Designing an antibody Fv against the bacterial protein YcfA

An arginine at the end of a strand, its long charged side chain next to a glycine-serine loop, is the most distinctive residue of this site on YcfA, a predicted RNA-binding protein of the HicA-like mRNA interferase family. Around it lie another arginine, loop and strand histidines, and a nonpolar stretch beside a helix. All structures and outcomes here are computed, with effects on binding inferred from how modelled complexes score rather than from measurement.

Target sequence: MPKLPVVSGAEVVRALERLGFVIVRQRGSHLVMRRGSAGCVVPNHRELKVGTLVGVLKQAGVSIEAFLEALHA

Starting Fv: VH: QVQLQQSGAELVRAGSSVKMSCKASGYTSTDYTMNWVKQRPGQGLEWIGYIWPEDGETSYNEKFKGKTTLTVDRSSSTAYMQLRSLTSEDAAVYFCARRDPLGELGDDPYEDSWGQGTTLTVSS VL: DIQMTQTTSSLSASLGDRVTISCRASQDIRNYLNWYQQKPDGTVKLLIYYANNLQSGVPSRFSGSGSGTDYSLTISNLEHEDIATYFCQQDYGTHMTFGGGTKLEIK

Co-folded model of the target and the binder:
């Protein structure tokens, strides 16, 4: 089971954009992202709690492996 | 299914403060905003602000800055609104409402839950 | 903030009628427009989200339409249970705002 890295909201957004998500709205420091019917809410913090990152990926329907690949591309 | 249970009616003296609560029941994630809405008798709905339970971030309608404070206790799934320096203009019904920010975009099931309202009366 | 205007504050109609309630935004809100029903007992319920999607459990005689700045709620085959005040609400901007409401009465 791959370990989740410590990442910023900006890094999560960038990885999700590489996976075809687009930012569609901003609510304060939270960004709403969509890819077709898939979506998620990313807190744009300098460091995301691990539980928050897990929740974002689950919302988005993105596997840990796909996220890590997009993060390091 | 999320249900929102608000605290009971309040009668409070002008100049005082009041703190009312909104408890979520059912299983929820931290992915929702908790919103607060004011309705004076015979009048429309007025948005006060929201709080993100996940991190406590708030945003307020400018009219209510300085008047209100929104907080959350994540361990009890309870959101709070405090109103300070009460006047007769604060007498109203106050609603909490959970909003799913993803539901705004159409194809997903949209979940929107409103509490039953808390009536605030202000005495001189 | 985005202003929402419902120019008709009250509306009277007969059972079985079809009514249309209008709502105008002060700027393009890209279909981020909801319709709420408030019953006389104060209960608030979402009817329509994202301009034209019917909320689960809402009768199909309710429908939403419009785009840009102009939106409408249509209620067909009016029933006694439709006695309520109807609010539009935008969720496009940073802060949500409501229209002033349209009170529907049945003759």
């Amino acid at each position: 089971m791959p370990k989740l890295p410590v990442v910023s909201g900006a890094e999560v957004v960038r990885a999700l954009e590489r996976l075809g998500f687009v930012i569609v709205r901003q609510r304060g420091s939270h960004l709403v992202m969509r890819r077709g019917s898939a979506g998620c809410v990313v807190p744009n913090h300098r460091e995301l709690k691990v539980g928050t990152l897990v929740g974002v990926l689950k919302q988005a329907g993105v596997s840990i492996e796909a996220f890590l690949e997009a993060l390091h591309a | 299914q999320v249900q929102l249970q608000q605290s009971g009616a309040e009668l409070v003296r002008a100049g005082s403060s009041v703190k009312m609560s909104c408890k979520a029941s059912g299983y929820t994630s931290t992915d929702y905003t908790m919103n607060w809405v004011k309705q004076r008798p015979g009048q429309g709905l007025e948005w006060i602000g929201y709080i993100w339970p996940e991190d406590g971030e708030t945003s307020y309608n400018e009219k209510f800055k300085g008047k209100t404070t929104l907080t959350v206790d994540r361990s009890s799934s309870t959101a709070y609104m405090q109103l300070r320096s009460l006047t007769s203009e604060d007498a109203a019904v106050y609603f909490c409402a959970r909003r799913d920010p993803l539901g705004e975009l159409g194809d997903d099931p949209y979940e929107d839950s409103w509490g039953q309202g808390t009536t605030l009366t202000v005495s001189s | 903030d985005i202003q929402m205007t419902q120019t008709t504050s009250s509306l009277s109609a007969s059972l079985g009628d079809r009514v249309t309630i209008s709502c105008r935004a002060s700027q393009d809100i890209r279909n981020y427009l909801n319709w709420y029903q408030q019953k006389p007992d104060g209960t608030v319920k979402l009817l329509i989200y994202y301009a034209n999607n019917l909320q689960s459990g809402v009768p199909s005689r309710f429908s939403g339409s419009g785009s840009g700045t102009d939106y409408s709620l249509t209620i067909s085959n009016l029933e006694h249970e439709d006695i309520a005040t109807y609010f539009c609400q935008q969720d496009y901007g940073t802060h949500m705002t409501f229209g002033g409401g349209t009170k529907l009465e049945i003759k």

Numbering runs sequentially along each chain. Binder residues are marked VH or VL, and unmarked residues belong to the target. A script chooses the mutations and applies them to the parent, the best design so far. At the start, CDR-H2 faces His30, CDR-H3 lies along the strands, and VL meets Arg25 and Arg27.

Trial 1 changes VH Asp31 to Gly, VH Thr33 to Ser and VH Glu104 to Gln. VH Asp31 hydrogen-bonds to Gln59, VH Thr33 has no consistent contact, and VH Glu104 forms salt bridges with Arg25 and Arg27. The variant is inferior by the score and cannot be placed on the target reliably. Polar contacts are given up without evident replacement, but the responsible mutation is unknown.

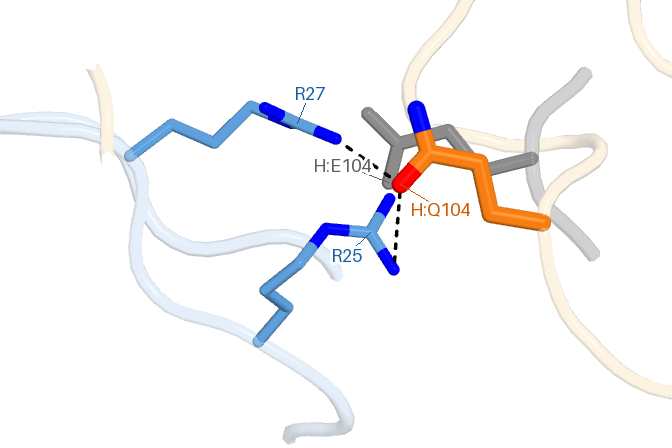
VH Glu104 to Gln beside Arg25 and Arg27, with the old side chain gray, the new one orange and target residues blue. In every panel, a dashed line is a polar contact in that particular model; the text follows the consensus of the predictions, so the two can differ.

Trial 2 changes VH Trp52 to Leu, VH Glu54 to Ile and VH Glu57 to Leu, all in CDR-H2. The tryptophan rests against His30 and Val41, VH Glu54 hydrogen-bonds to His30 and Thr52, and VH Glu57 to Ser29 and His30. The set is predicted to weaken binding, and the pose becomes uncertain. Aliphatic side chains cannot hydrogen-bond, so they probably suit this polar patch poorly.

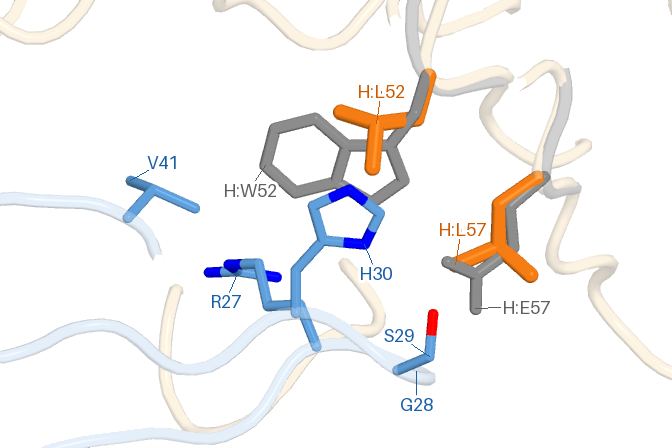
VH Trp52 to Leu and VH Glu57 to Leu, overlaid on the parent's pose near Arg27, Ser29, His30 and Val41.

Trial 3 changes only VH Leu102 to Thr. This CDR-H3 leucine lies against Gly39, Cys40, Val41 and Gln59. By the score the variant is inferior, with no dependable binding mode. Threonine is shorter and more polar, so it likely covers this largely nonpolar surface less well.

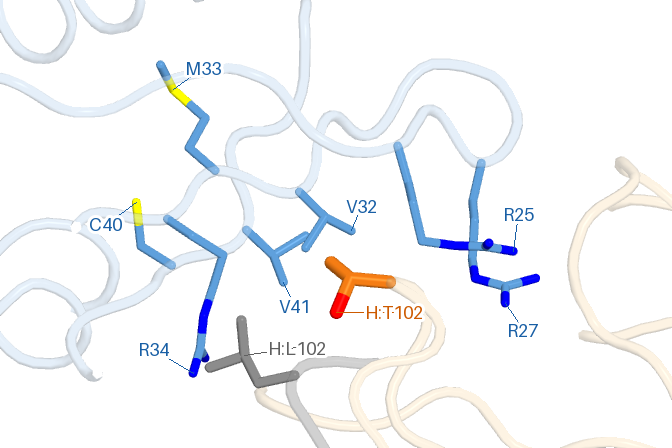
VH Leu102 to Thr, overlaid on the parent's pose near Val32, Cys40 and Val41.

Trial 4 combines VH Leu102 to Gly, VL Asp91 to Phe and VL Gly93 to Asp. VH Leu102 covers the Val41 strand. In CDR-L3, VL Asp91 hydrogen-bonds through the backbone to Arg25 and Arg27 and forms a salt bridge with Arg27, which VL Gly93 only grazes. Binding is predicted to weaken, and no clear pose emerges. Removing the leucine side chain could suffice, given trial 3, though the lost salt bridge may contribute.

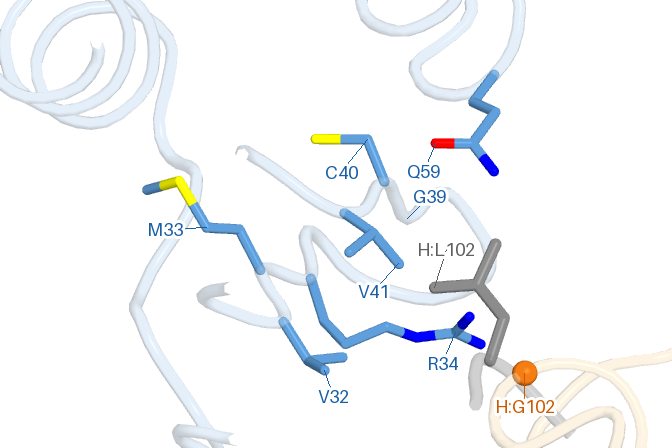
VH Leu102 to Gly, overlaid on the parent's pose near Gly39, Cys40, Val41 and Gln59.

Trial 5 makes VH Asp55 to Gly, VH Asp108 to Glu and VL Gly93 to Ile. VH Asp55 hydrogen-bonds to His30 and His45, VH Asp108 has no regular partner, and VL Gly93 brushes Arg27. The result is inferior by the score, and its placement is doubtful. Isoleucine might crowd CDR-L3, or glycine loosen CDR-H2, but the contacts do not settle it.

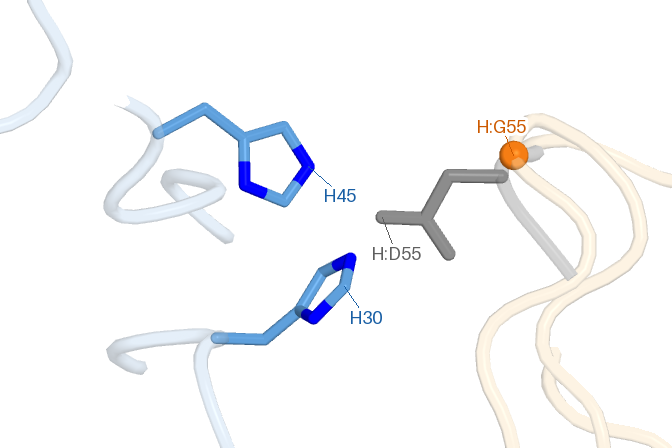
VH Asp55 to Gly, overlaid on the parent's pose near His30 and His45.

Trial 6 changes VL Thr94 to Asp, at a CDR-L3 position in marginal contact with Arg27. This is predicted to strengthen binding greatly, and the variant becomes the parent. The aspartate lies against Arg27 and hydrogen-bonds to the Gly28 backbone. VH Tyr50 and VH Trp52 also close on Arg27, the tryptophan bonding to its backbone. VH Arg74 is no longer close to the like-charged Lys49, while VH Asp31 loses its packing on Gln59 and VH Glu54 its bond to Thr52. An acid anchored at this basic loop plausibly seats the whole Fv better.

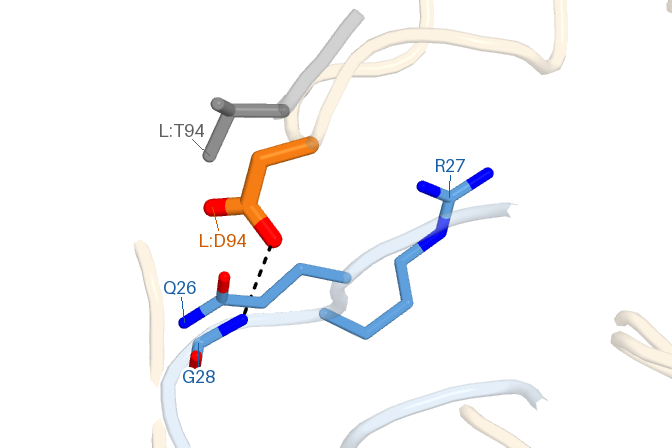
VL Thr94 to Asp beside Gln26, Arg27 and Gly28.

Trial 7 changes VH Asp31 to Leu, VL Tyr92 to Trp and VL Met96 to Leu. VH Asp31 hydrogen-bonds to Gln59, VL Tyr92 leans on Arg25 and makes a backbone hydrogen bond to Arg27, and VL Met96 has no lasting contact. The variant is superior by the score, and all three mutations carry forward. VH Leu31 nestles among Val41, Pro43, Gly55, Val56 and Gln59, while the new VL residues hardly reach the target. VH Glu54 gains Pro43, His45 and Thr52, and VH Asp55 lets go of His30. Filling the nonpolar patch between strand and helix is a likely benefit, though it is not tested alone.

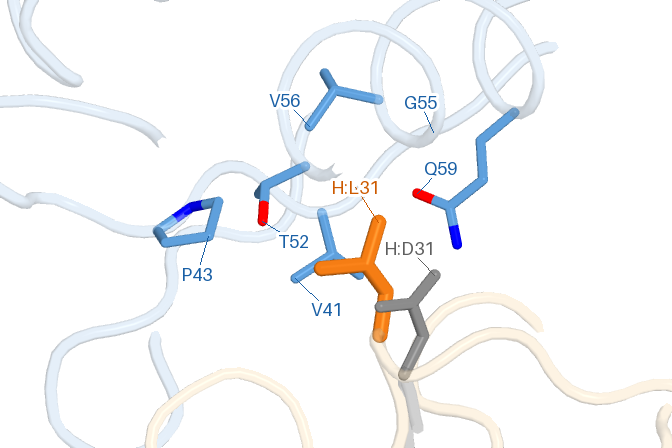
VH Asp31 to Leu among Val41, Pro43, Gly55, Val56 and Gln59.

Trial 8 makes VH Leu105 to Gly, VL Tyr32 to Arg and VL Gly93 to Pro. VH Leu105 sits against Arg34 and VL Tyr32 against Arg25, while the VL Gly93 backbone now hydrogen-bonds to Arg27. The variant is far inferior by the score and has no trustworthy pose. Each mutation could hurt: glycine removes packing, arginine brings positive charge toward Arg25, and proline restricts the backbone and lacks an amide hydrogen.

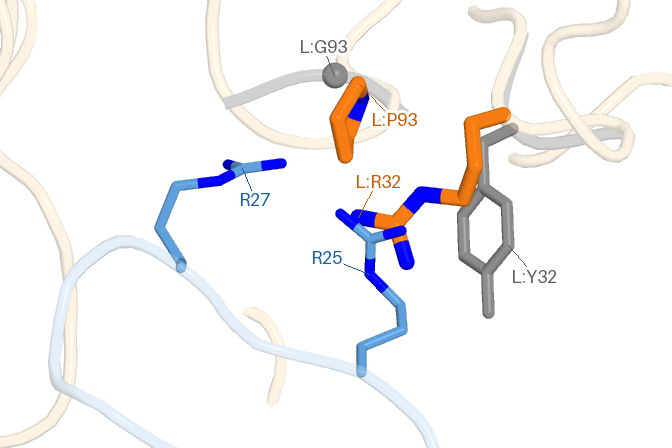
VL Tyr32 to Arg and VL Gly93 to Pro, overlaid on the parent's pose near Arg25 and Arg27.

Trial 9 changes VH Leu31 to Gly, VL Arg30 to Ser and VL Trp92 to Leu. VH Leu31 fills the patch by Val56, VL Arg30 has no stable contact, and VL Trp92 skims Arg25 and Arg27. Together they are predicted to weaken binding sharply. VL Leu92 reaches Arg25, but VH Gly31 and VL Ser30 hold no steady contact, and VH Glu54 loses Pro43, His45 and Thr52. This suggests that VH Leu31 both packs and helps position CDR-H2.

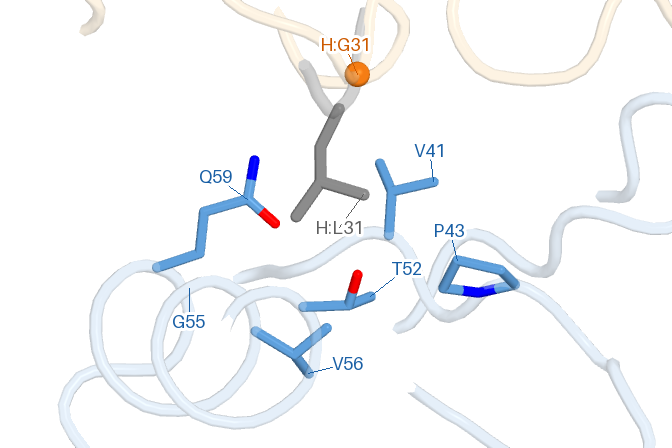
VH Leu31 to Gly near Val41, Pro43, Thr52, Val56 and Gln59.

Trial 10 combines VH Leu31 to Phe, VH Pro101 to Arg and VL Asp91 to Tyr. VH Leu31 and VH Pro101 both touch Val41, the leucine also meeting the helix, and VL Asp91 makes backbone hydrogen bonds to Arg25 and Arg27. The score rates the variant far inferior, and its pose is unresolved. All three side chains grow, so crowding is plausible, as is a penalty for adding positive charge near the arginines.

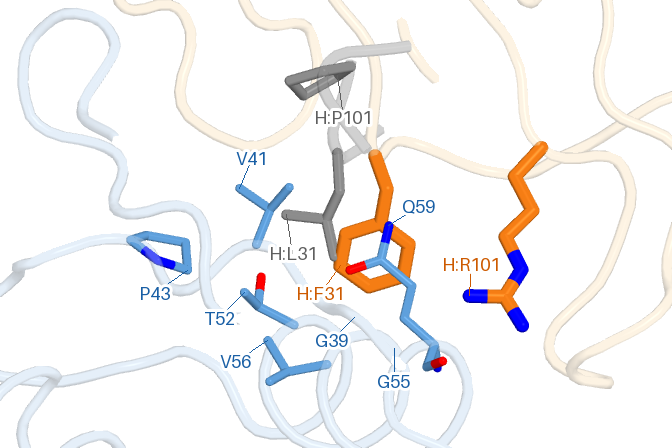
VH Leu31 to Phe and VH Pro101 to Arg, overlaid on the parent's pose near Val41, Pro43, Val56 and Gln59.

Trial 11 makes VH Glu57 to Lys, VH Asp107 to Glu and VL Leu96 to Phe. VH Glu57 lies along Gly28 and Ser29 and hydrogen-bonds to Ser29 and His30. VH Asp107 has no consistent partner, and VL Leu96 just reaches Arg27. Predicted binding weakens greatly, with no reliable placement. Lysine cannot accept hydrogen bonds as glutamate does, which may explain the loss, although the larger ring near Arg27 could also interfere.

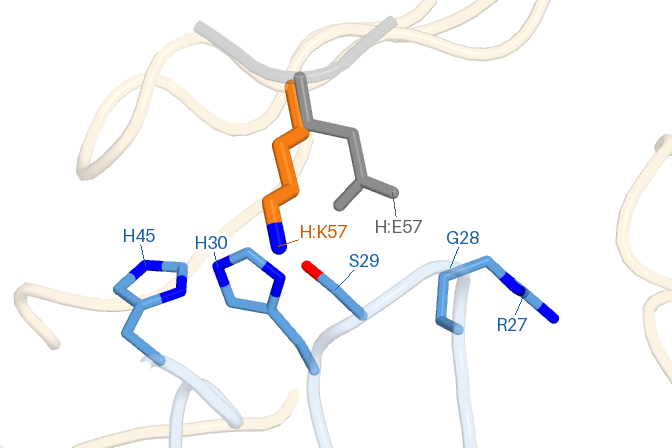
VH Glu57 to Lys, overlaid on the parent's pose near Gly28, Ser29 and His30.

Trial 12 changes VL Asn52 to Ser, at a CDR-L2 position with no steady hold on the target. The score is essentially unchanged, and the parent is kept. Serine finds no partner either, as expected away from the interface.

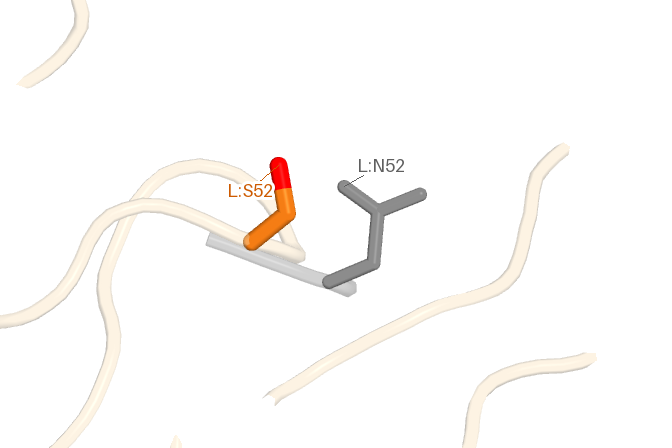
VL Asn52 to Ser, with no target residue near enough to draw.

Trial 13 changes VH Glu104 to Phe, VH Asp107 to Gly and VL Tyr32 to Phe. VH Glu104 forms a salt bridge with Arg25, VL Tyr32 rests on that arginine, and VH Asp107 makes no regular contact. The set is predicted to strengthen binding and becomes the parent. VH Phe104 lies against Val32 and Arg34, VL Phe32 keeps Arg25, VH Gly107 stays uninvolved, and VH Leu31 loses Gly55. Aromatic packing across the strands may outweigh the lost salt bridge, but the credit cannot be divided.

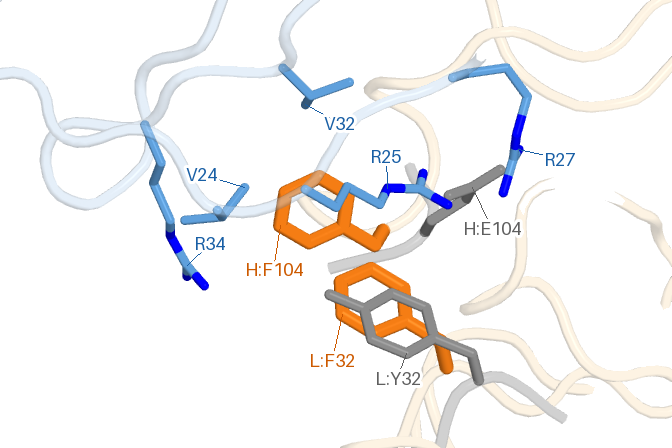
VH Glu104 to Phe and VL Tyr32 to Phe near Arg25, Val32 and Arg34.

Trial 14 changes VH Asp55 to Ser. The aspartate touches His45 and hydrogen-bonds to it. Predicted binding stays about level, so the parent remains. Serine only grazes His30 and His45, while VH Glu54 gains packing on His30 but loses its His45 bond and its packing on Thr52. The His45 bonds therefore seem dispensable.

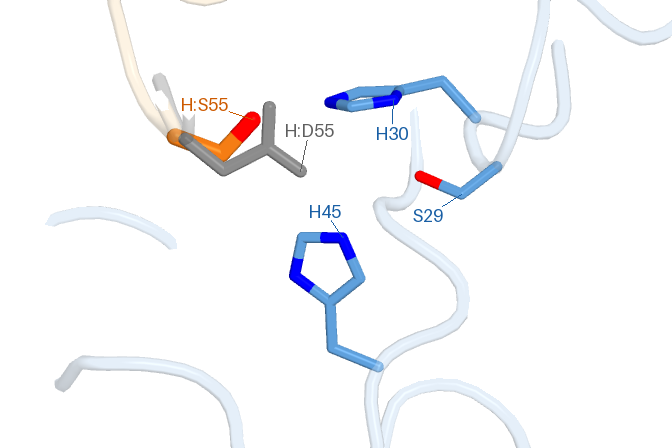
VH Asp55 to Ser beside Ser29, His30 and His45.

Trial 15 makes VH Leu31 to Asn, VH Tyr50 to Glu and VL Phe32 to Tyr. VH Leu31 contacts Val41, Pro43, Val56 and Gln59, VH Tyr50 flanks Arg27 and hydrogen-bonds to the Gly28 backbone, and VL Phe32 meets Arg25. By the score the variant is far inferior. VH Asn31 keeps only Gln59, VH Glu50 forms a salt bridge with Arg27, and VL Tyr32 retains Arg25. VH Trp52 loses its bond to the Arg27 backbone, and VH Glu54 loosens. The new charge pair and added His30 contacts apparently cannot replace the leucine and tyrosine packing.

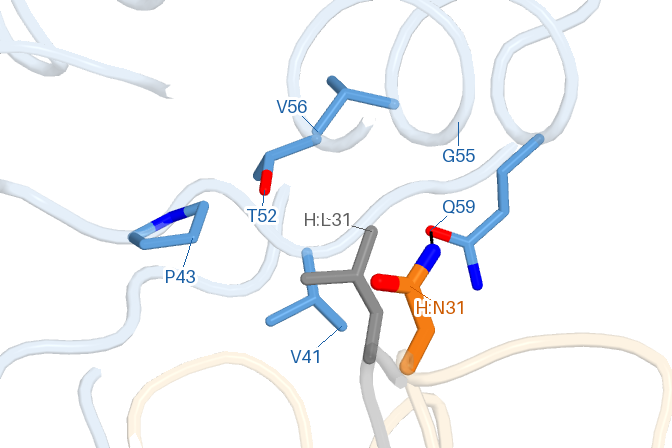
VH Leu31 to Asn near Val41, Pro43, Val56 and Gln59.

Trial 16 combines VH Leu31 to Gly, VL Asp91 to Glu and VL Gly93 to Asn. VH Leu31 occupies the Val56 patch, VL Asp91 has salt bridges and backbone hydrogen bonds to Arg25 and Arg27, and the VL Gly93 backbone bonds to Arg27. The mutations are predicted to weaken binding. The backbone bonds survive, but VL Glu91 forms neither salt bridge, perhaps because it is too long. VH Gly31 leaves the patch empty, and VH Glu54 loses His30, Pro43 and His45, echoing trial 9.

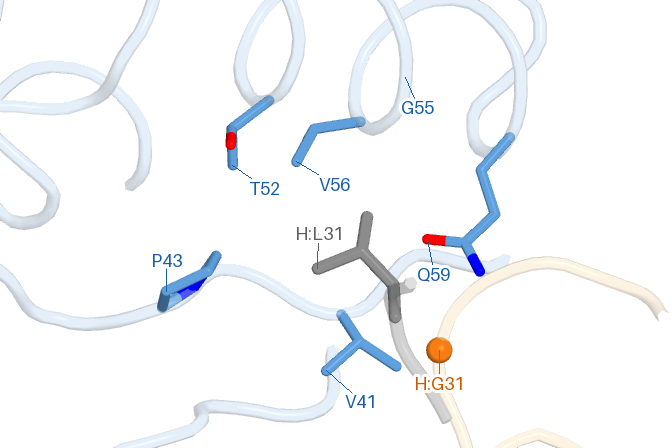
VH Leu31 to Gly near Val41, Pro43, Gly55, Val56 and Gln59.

The best design is that of trial 13, far superior to the start by the score and with a confidently modelled interface. It carries VH Leu31, Phe104 and Gly107, and VL Phe32, Trp92, Asp94 and Leu96.

Final Fv: VH: QVQLQQSGAELVRAGSSVKMSCKASGYTSTLYTMNWVKQRPGQGLEWIGYIWPEDGETSYNEKFKGKTTLTVDRSSSTAYMQLRSLTSEDAAVYFCARRDPLGFLGGDPYEDSWGQGTTLTVSS VL: DIQMTQTTSSLSASLGDRVTISCRASQDIRNFLNWYQQKPDGTVKLLIYYANNLQSGVPSRFSGSGSGTDYSLTISNLEHEDIATYFCQQDWGDHLTFGGGTKLEIK

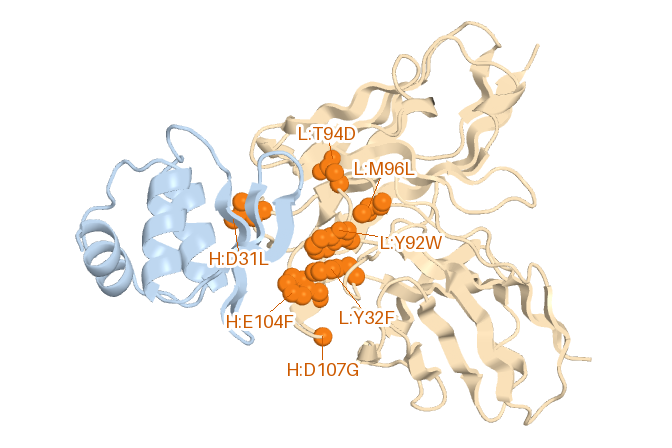
The final complex, with the target pale blue, the binder pale orange and side chains that differ from the start as orange spheres.

The predictions favor a binder that surrounds Arg27 and its loop: VL Asp94 at the Gly28 backbone, VL Asp91 between Arg25 and Arg27, and aromatic VH Tyr50 and Trp52 alongside. They also favor hydrogen-bond acceptors at VH Glu54 and Glu57 facing His30, leucines at VH 31 and 102 around Val41, and rings at VH 104 and VL 32 over Val32, Arg34 and Arg25. Single mutations support VL Asp94 and VH Leu102, and suggest that VH 55 and VL 52 tolerate serine; the other preferences rest on combined changes.

The predictions disfavor small or polar side chains on the nonpolar patches, aliphatic replacements around His30, new positive charge near the arginines, and bulk or proline at VL 93. A salt bridge gained at the cost of close packing is not expected to help.